The target is a bacterial transcription regulator with a PadR N-terminal domain, shown here as a sequence that may be only part of the protein: MAASTSKSDAPALTPAMHHILLALLEGDRHGYAIMQAIELISRGEMRLGPGTLYTSIKKLLDAKLIEETDERPDEDDERRRYYRLSSAGREAVLAETRRLSRLVAFAHKHARHAVLA

The starting design is a 71-residue minibinder: MTRLERIFYNEYMKELEKTGSVNPDDLKRLFDRAVEIEKELSKREGKLDEFERNFDSYLDVGKEYLKALAQ

Computed backbone of the complex, before any changes:
């Protein structure tokens, strides 16, 4: 019962928002690094423009799925703004991952010898 | 006014003169174009590292122009 209530309160994840959360799974990143990570994760299929990156980051901040952080790597530039997953953001990406895993399993079972990339 | 802001303003004015209007999707496209131009200029100047360090500041430049798209 409680899980469905939580879903109704959260914004839907766009593909851009989802990829940003994925980019932050391994650690905190500044905006340019997020953009680079998304391109790598998607094997070039998702290339976020700066405008879409900004609007997606703002939506994630407003939904409290990510946070700005003052913690930064040694040697880094003061001008960079770093983001991190909140606990809610981490839970959201893990839940989506479980959902996708079930869909992949279903496709494999019913496509017999799926060779789709 | 930074170089990025000058480039963006020029792209905005060219679009306005050409089509008579600039909607929110056009603003996002023109901002992306302006950042790409700034990147190319920085690359030609041997300052690509500086562009990368300034990238998050470029996002701040866009906030007033792109706020409506974030709703």
């Amino acid at each position: 019962m409680a899980a469905s209530t939580s879903k109704s309160d959260a914004p839907a994840l766009t593909p851009a928002m989802h990829h940003i959360l994925l980019a932050l799974l391994e650690g905190d990143r500044h905006g340019y690094a997020i953009m680079q990570a998304i391109e790598l994760i998607s094997r070039g299929e998702m290339r976020l423009g700066p405008g879409t990156l900004y609007t997606s980051i703002k939506k994630l901040l407003d939904a409290k799925l990510i946070e700005e952080t003052d913690e930064r790597p040694d040697e880094d530039d003061e001008r960079r703004r770093y983001y991190r997953l909140s606990s809610a953001g981490r839970e959201a990406v893990l839940a989506e991952t479980r959902r996708l895993s079930r869909l992949v399993a279903f496709a494999h079972k019913h496509a017999r010898h799926a060779v789709l990339a | 006014m930074t170089r990025l802001e000058r480039i963006f303003y020029n792209e905005y004015m060219k679009e306005l003169e050409k089509t008579g209007s600039v909607n929110p999707d056009d603003l996002k496209r023109l901002f992306d174009r302006a950042v790409e131009i700034e990147k190319e200029l920085s690359k030609r100047e041997g300052k690509l590292d500086e562009f990368e360090r300034n990238f998050d500041s470029y996002l701040d430049v866009g906030k007033e122009y792109l706020k409506a798209l974030a709703q």

The site on the target takes in helical residues around Tyr32 and from Pro50 to Thr55, along with loop residues Gly49, Asp77 and Arg79 to Arg81. All structures and outcomes here are computed predictions, untested by experiment.

The starting design, our current lead, cannot be placed reliably on the target, so Glu64 in its third helix has no known partner. Is the binder predicted to attach better after Glu64 to Ala? No, less well. Its position stays uncertain, leaving no contacts to explain why.

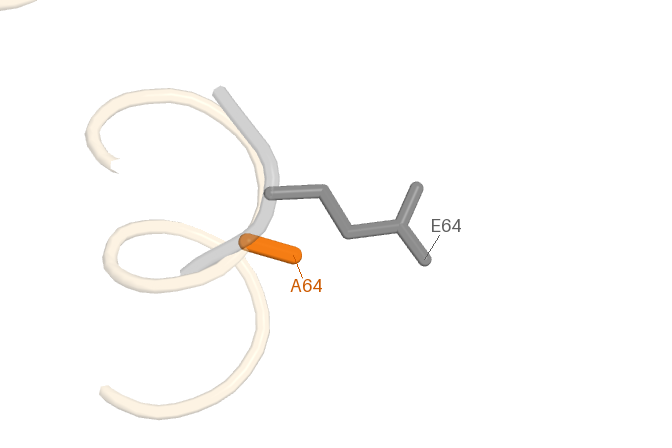
Glu64 to Ala, with the old binder overlaid on the new pose and no target residue close enough to draw; close-ups show old side chains in gray, new ones in orange and target residues in blue. In every panel, a dashed line is a polar contact in that particular model; the text goes by what most predictions agree on, which may be fewer bonds.

Asn54, in the same helix, also has no assignable contacts. Is predicted binding diminished by Asn54 to His? Yes, it is. Again there is no dependable arrangement from which to read a cause.

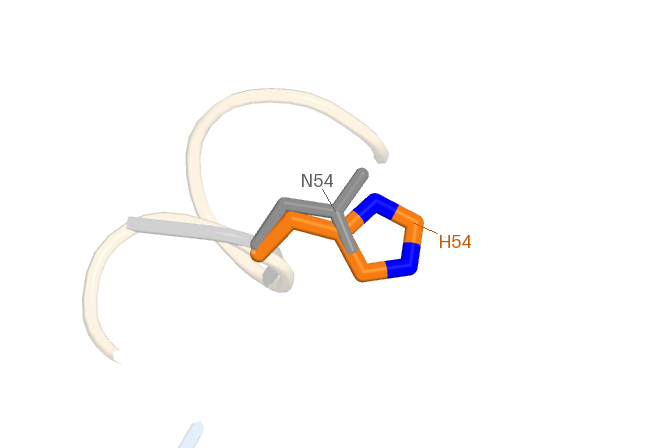
Asn54 to His, with the old binder overlaid on the new pose and no target residue within drawing range.

How does predicted binding shift with Leu4 to Phe, at a first-helix position with no known partner? It shifts sharply upward, and this design becomes the current lead. The binder now has a definite position, yet Phe4 makes no lasting contact with the target. The larger ring may act indirectly, perhaps by firming up the binder's own fold.

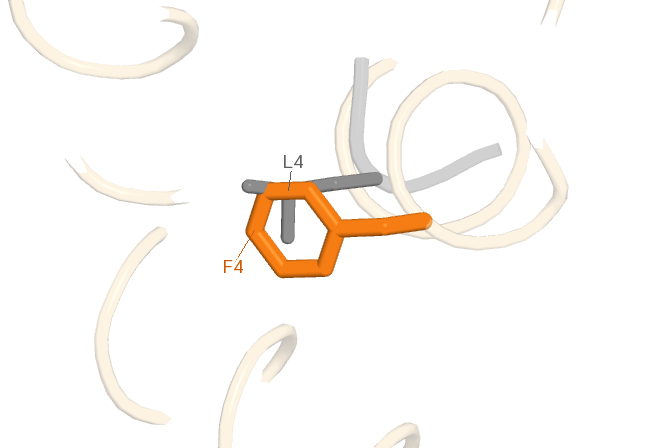
Leu4 to Phe, with no target residue near enough to show.

In the current lead, Asp56 of the third helix rests against the target's Arg80 and Arg81 and hydrogen-bonds to the Arg81 backbone. Would Asp56 to Ser make the modelled complex more or less stable? Much less stable. The binder loses its well-defined placement, suggesting that a small, neutral serine cannot stand in for an acid beside this arginine-rich loop.

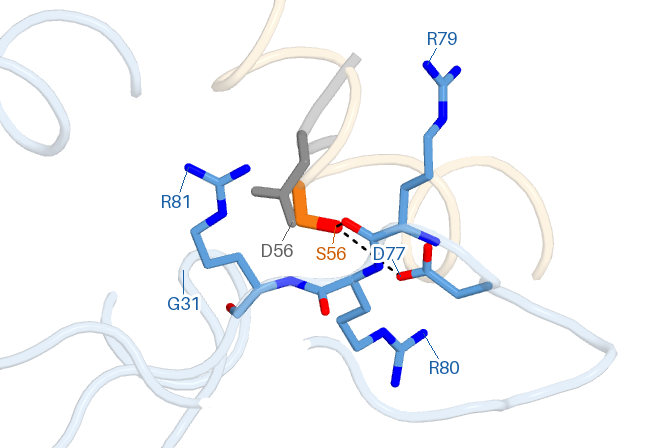
Asp56 to Ser, with target residues Gly31, Asp77, Arg79, Arg80 and Arg81.

The binder's Asn54 now hydrogen-bonds to the target's Arg79. Does Asn54 to Gln improve predicted attachment? No, it weakens it. Gln54 finds no steady partner, the binder's Glu50 loses its salt bridge to Arg79, and Asp56 stops packing against Arg81. Like histidine earlier, glutamine may be too large for a spot that suits a short amide.

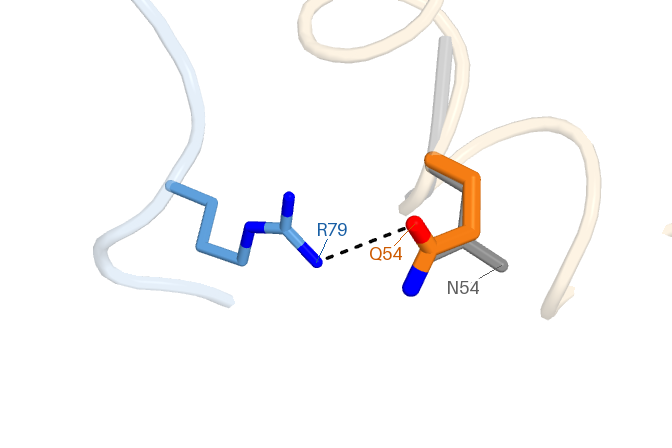
Asn54 to Gln, beside the target's Arg79.

Leu66, further along the third helix, leans on the target's Tyr54. Is predicted binding diminished by Leu66 to Phe? No, it is enhanced, making this the current lead. Phe66 touches both Tyr54 and Gly51, although Asp56 gives up its contact with Arg80. A broad ring probably covers more of the surface that glycine leaves open.

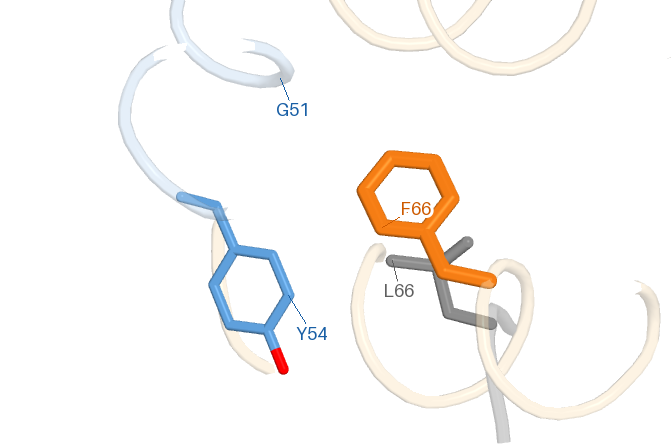
Leu66 to Phe, with the target's Gly51 and Tyr54.

The binder's Asp60 forms a salt bridge with the target's Arg81. Which way does Asp60 to Gly move predicted binding? Steeply downward. Gly60 has no steady contact, and packing is lost between Arg53 and the target's Arg79 and between Asp56 and Arg81. Asp56 gains a hydrogen bond to the target's Gly31 backbone. The missing charge pair is a likely cause, and glycine may also loosen the helix.

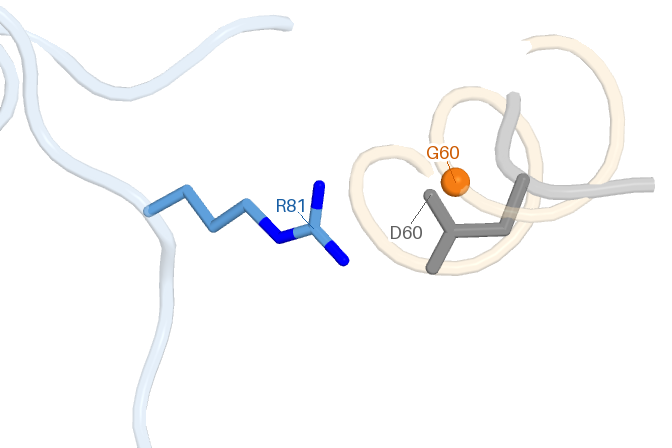
Asp60 to Gly, beside the target's Arg81.

The binder's Arg53 lies against the target's Asp77 and Arg79, forming a salt bridge with the first while close to the second's positive charge. Would Arg53 to Tyr leave the modelled complex more or less stable? Less stable. Tyr53 touches both residues and Arg80 too, but a bulky, rigid ring may sit awkwardly against this charged loop.

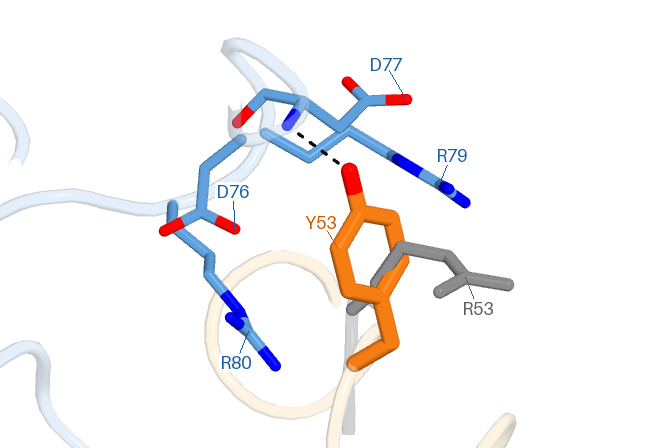
Arg53 to Tyr, with target residues Asp76, Asp77, Arg79 and Arg80.

Lys63 of the third helix rests on the target's Tyr54. Is the binder expected to attach better after Lys63 to Glu? No, about as before, so the current lead stays. Glu63 keeps the contact and adds a salt bridge to the target's Lys58. That pair may gain little over interacting with water.

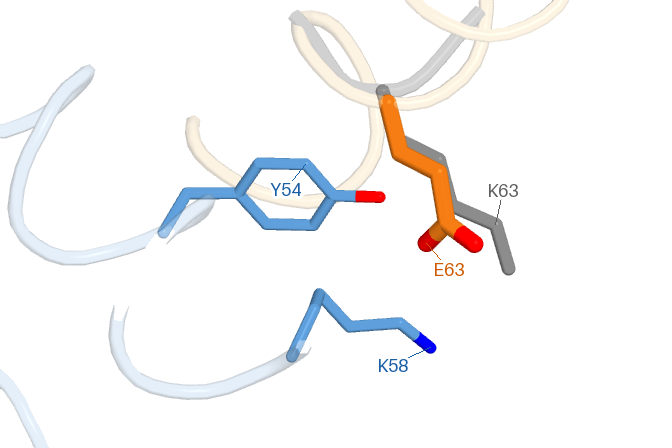
Lys63 to Glu, with the target's Tyr54 and Lys58.

Does Lys63 to Arg, at that same contact with Tyr54, diminish predicted binding? Yes, it does. Arg63 still lies against Tyr54 and carries the same charge as lysine, so the contacts offer no explanation.

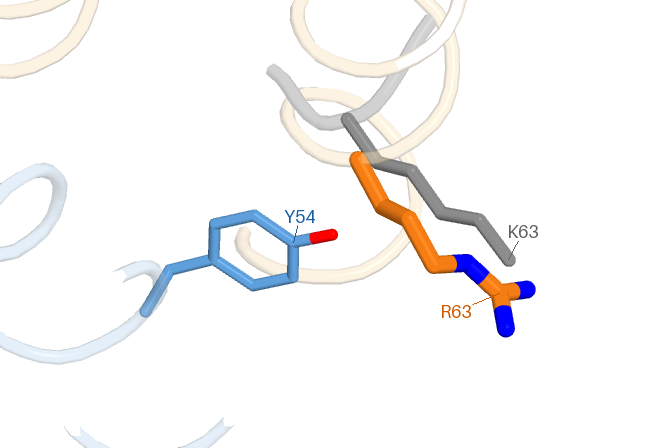
Lys63 to Arg, beside the target's Tyr54.

Asp25, in the binder's second helix, has no regular contact with the target. How does predicted binding shift, if at all, with Asp25 to Glu? It hardly moves, and the replacement is not kept. Glu25 is equally uninvolved, as one might expect when the charge is preserved away from the interface.

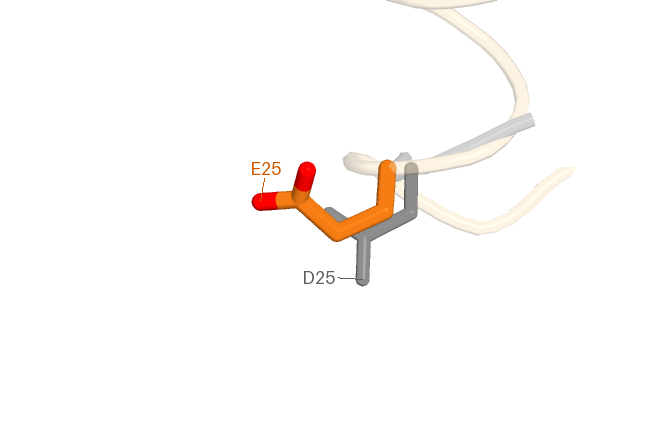
Asp25 to Glu, with no target residue close enough to appear.

Asp32, also in the second helix, nestles against the target's Gly49 and Pro50 and hydrogen-bonds to the Gly51 backbone. Would Asp32 to Met make the modelled complex more or less stable? Far less stable. The binder can no longer be placed with confidence. Backbone amides at the start of a helix welcome a short acidic partner, a role that methionine is unlikely to fill.

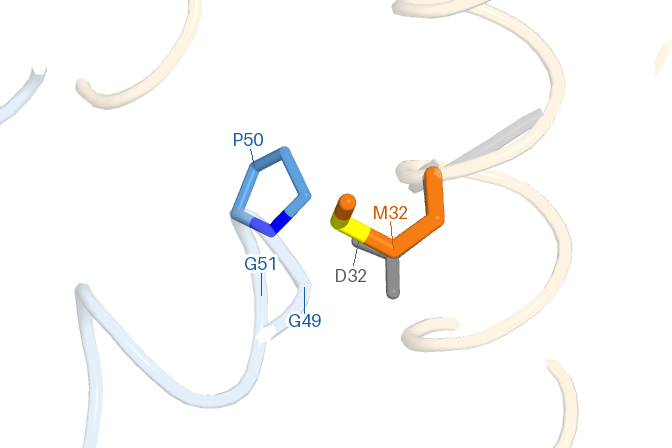
Asp32 to Met, with the variant overlaid on the earlier pose beside the target's Gly49, Pro50 and Gly51.

Does Asp32 to Glu, at the same backbone contact, improve predicted attachment? No, it is far poorer, and the placement again becomes uncertain. Charge alone seems insufficient, since one extra carbon probably puts the acid out of position.

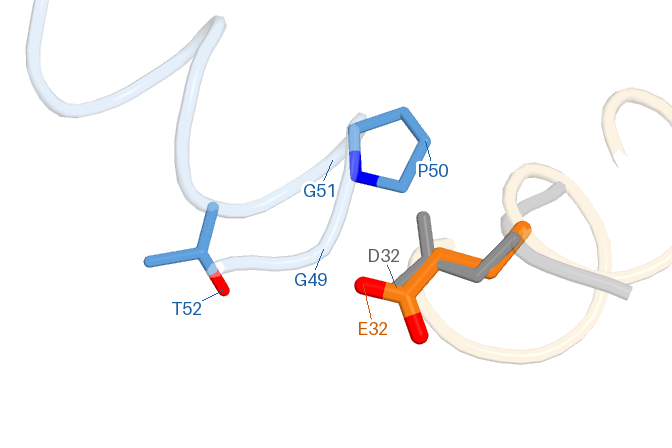
Asp32 to Glu, with target residues Gly49, Pro50, Gly51 and Thr52.

Gly62, in the third helix, makes no consistent contact with the target. Is predicted binding diminished by Gly62 to Tyr? No, it is enhanced, and this design becomes the current lead. Tyr62 settles onto the target's Gly51 and Tyr54, while Phe66 leaves Tyr54 and the binder's Leu59 leaves the target's Pro50. The ring likely fills empty space, and tyrosine also suits a helix better than glycine does.

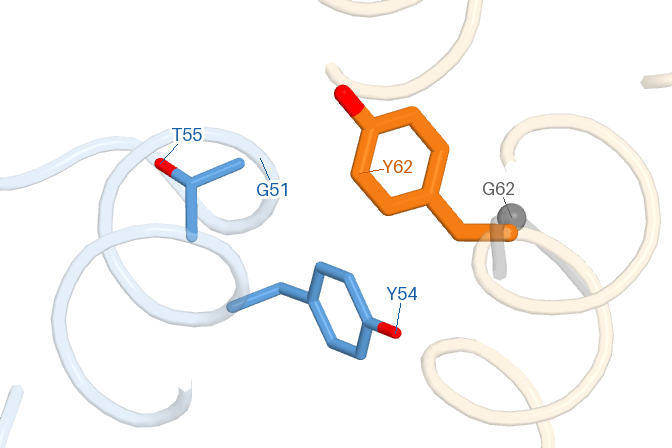
Gly62 to Tyr, with the target's Gly51, Tyr54 and Thr55.

With Tyr62 resting on Gly51 and Tyr54, how does Tyr62 to Thr shift predicted binding? Sharply downward. Thr62 reaches only Tyr54. Phe66 returns to Tyr54, Asp56 regains Arg80 and the binder's Lys28 meets the target's Thr55, but these gains do not compensate. Threonine probably covers too little surface, and its branched side chain is unfavorable in helices.

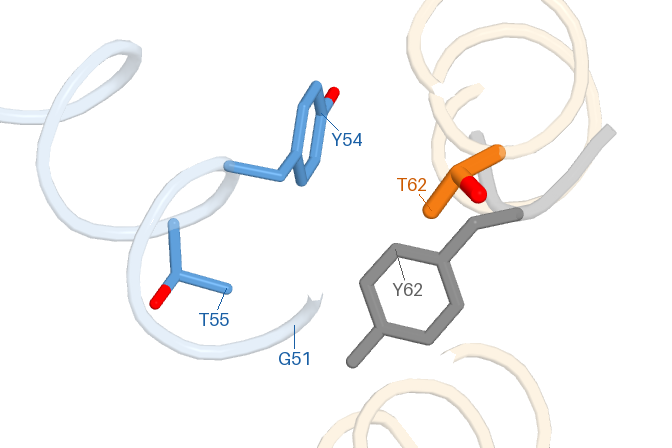
Tyr62 to Thr, with the target's Gly51, Tyr54 and Thr55.

In the current lead, Asp56 still packs against the target's Arg81 and hydrogen-bonds to its backbone. Would Asp56 to Ser make this modelled complex more or less stable? Much less stable, as it did earlier. Ser56 keeps the hydrogen bond but not the packing, and Glu50 loses its salt bridge to the target's Arg79. Aspartate's charge and shape apparently matter beyond the hydrogen bond.

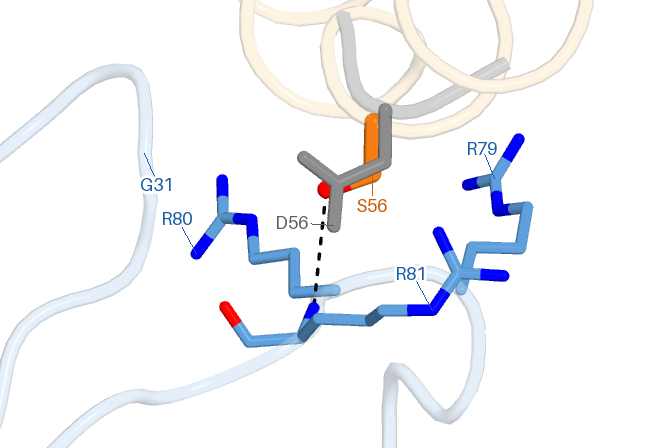
Asp56 to Ser, with target residues Gly31, Arg79, Arg80 and Arg81.

The binder's Arg53 still pairs with the target's Asp77 and crowds Arg79. Is attachment predicted to improve after Arg53 to Ala? No, it is about the same, and the current lead stands. Ala53 only grazes Asp77, Arg79 and Arg80. Losing the attraction may be offset by relieving the repulsion, which suggests that tyrosine's earlier problem was its bulk.

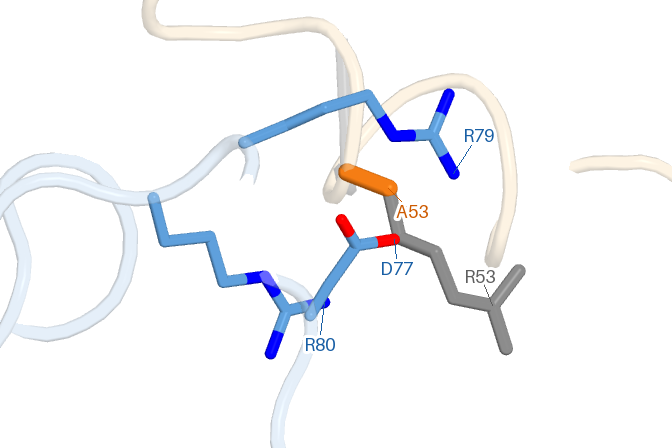
Arg53 to Ala, with the target's Asp77, Arg79 and Arg80.

The best design overall carries Leu4 to Phe, Leu66 to Phe and Gly62 to Tyr. It has a confidently modelled interface and is predicted to bind far better than the start: MTRFERIFYNEYMKELEKTGSVNPDDLKRLFDRAVEIEKELSKREGKLDEFERNFDSYLDVYKEYFKALAQ

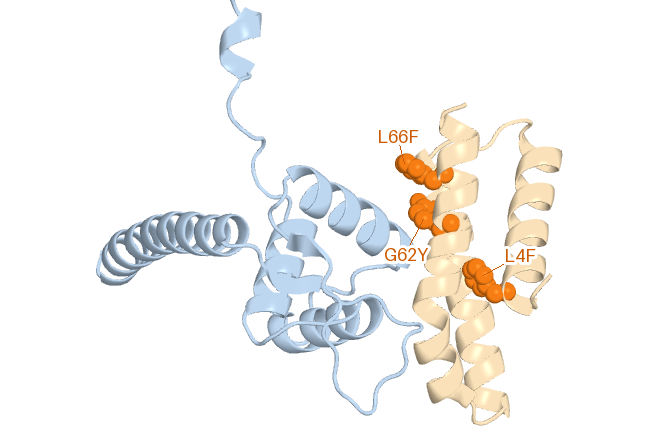
The final complex, with the target in pale blue, the binder in pale orange and side chains that differ from the start as orange spheres.

For this target, the predictions favor short polar side chains at exact positions. The binder's Asp32 meets the target's Gly51 backbone, Asp56 and Asp60 hold Arg81, and Asn54 engages Arg79 alongside Glu50, which was never varied.

They also favor an aromatic ring over the target's Gly51 and Tyr54, supplied by Tyr62. Phe66 helped on that patch before Tyr62 arrived, and Phe4 seems to help from outside the interface. The binder's Phe31, Val35, Phe51 and Phe55 add hydrophobic packing around the target's Tyr32 and Pro50, though none was tested by replacement.

The predictions argue against lengthening binder residues 32 or 54, removing the acids at 56 or 60, shrinking 62, or placing tyrosine at 53 or arginine at 63. Alanine at 64 also fared poorly, though only in the starting design. Alanine at 53 and glutamate at 25 or 63 are tolerated, so a salt bridge gained or lost does not by itself settle whether predicted binding improves.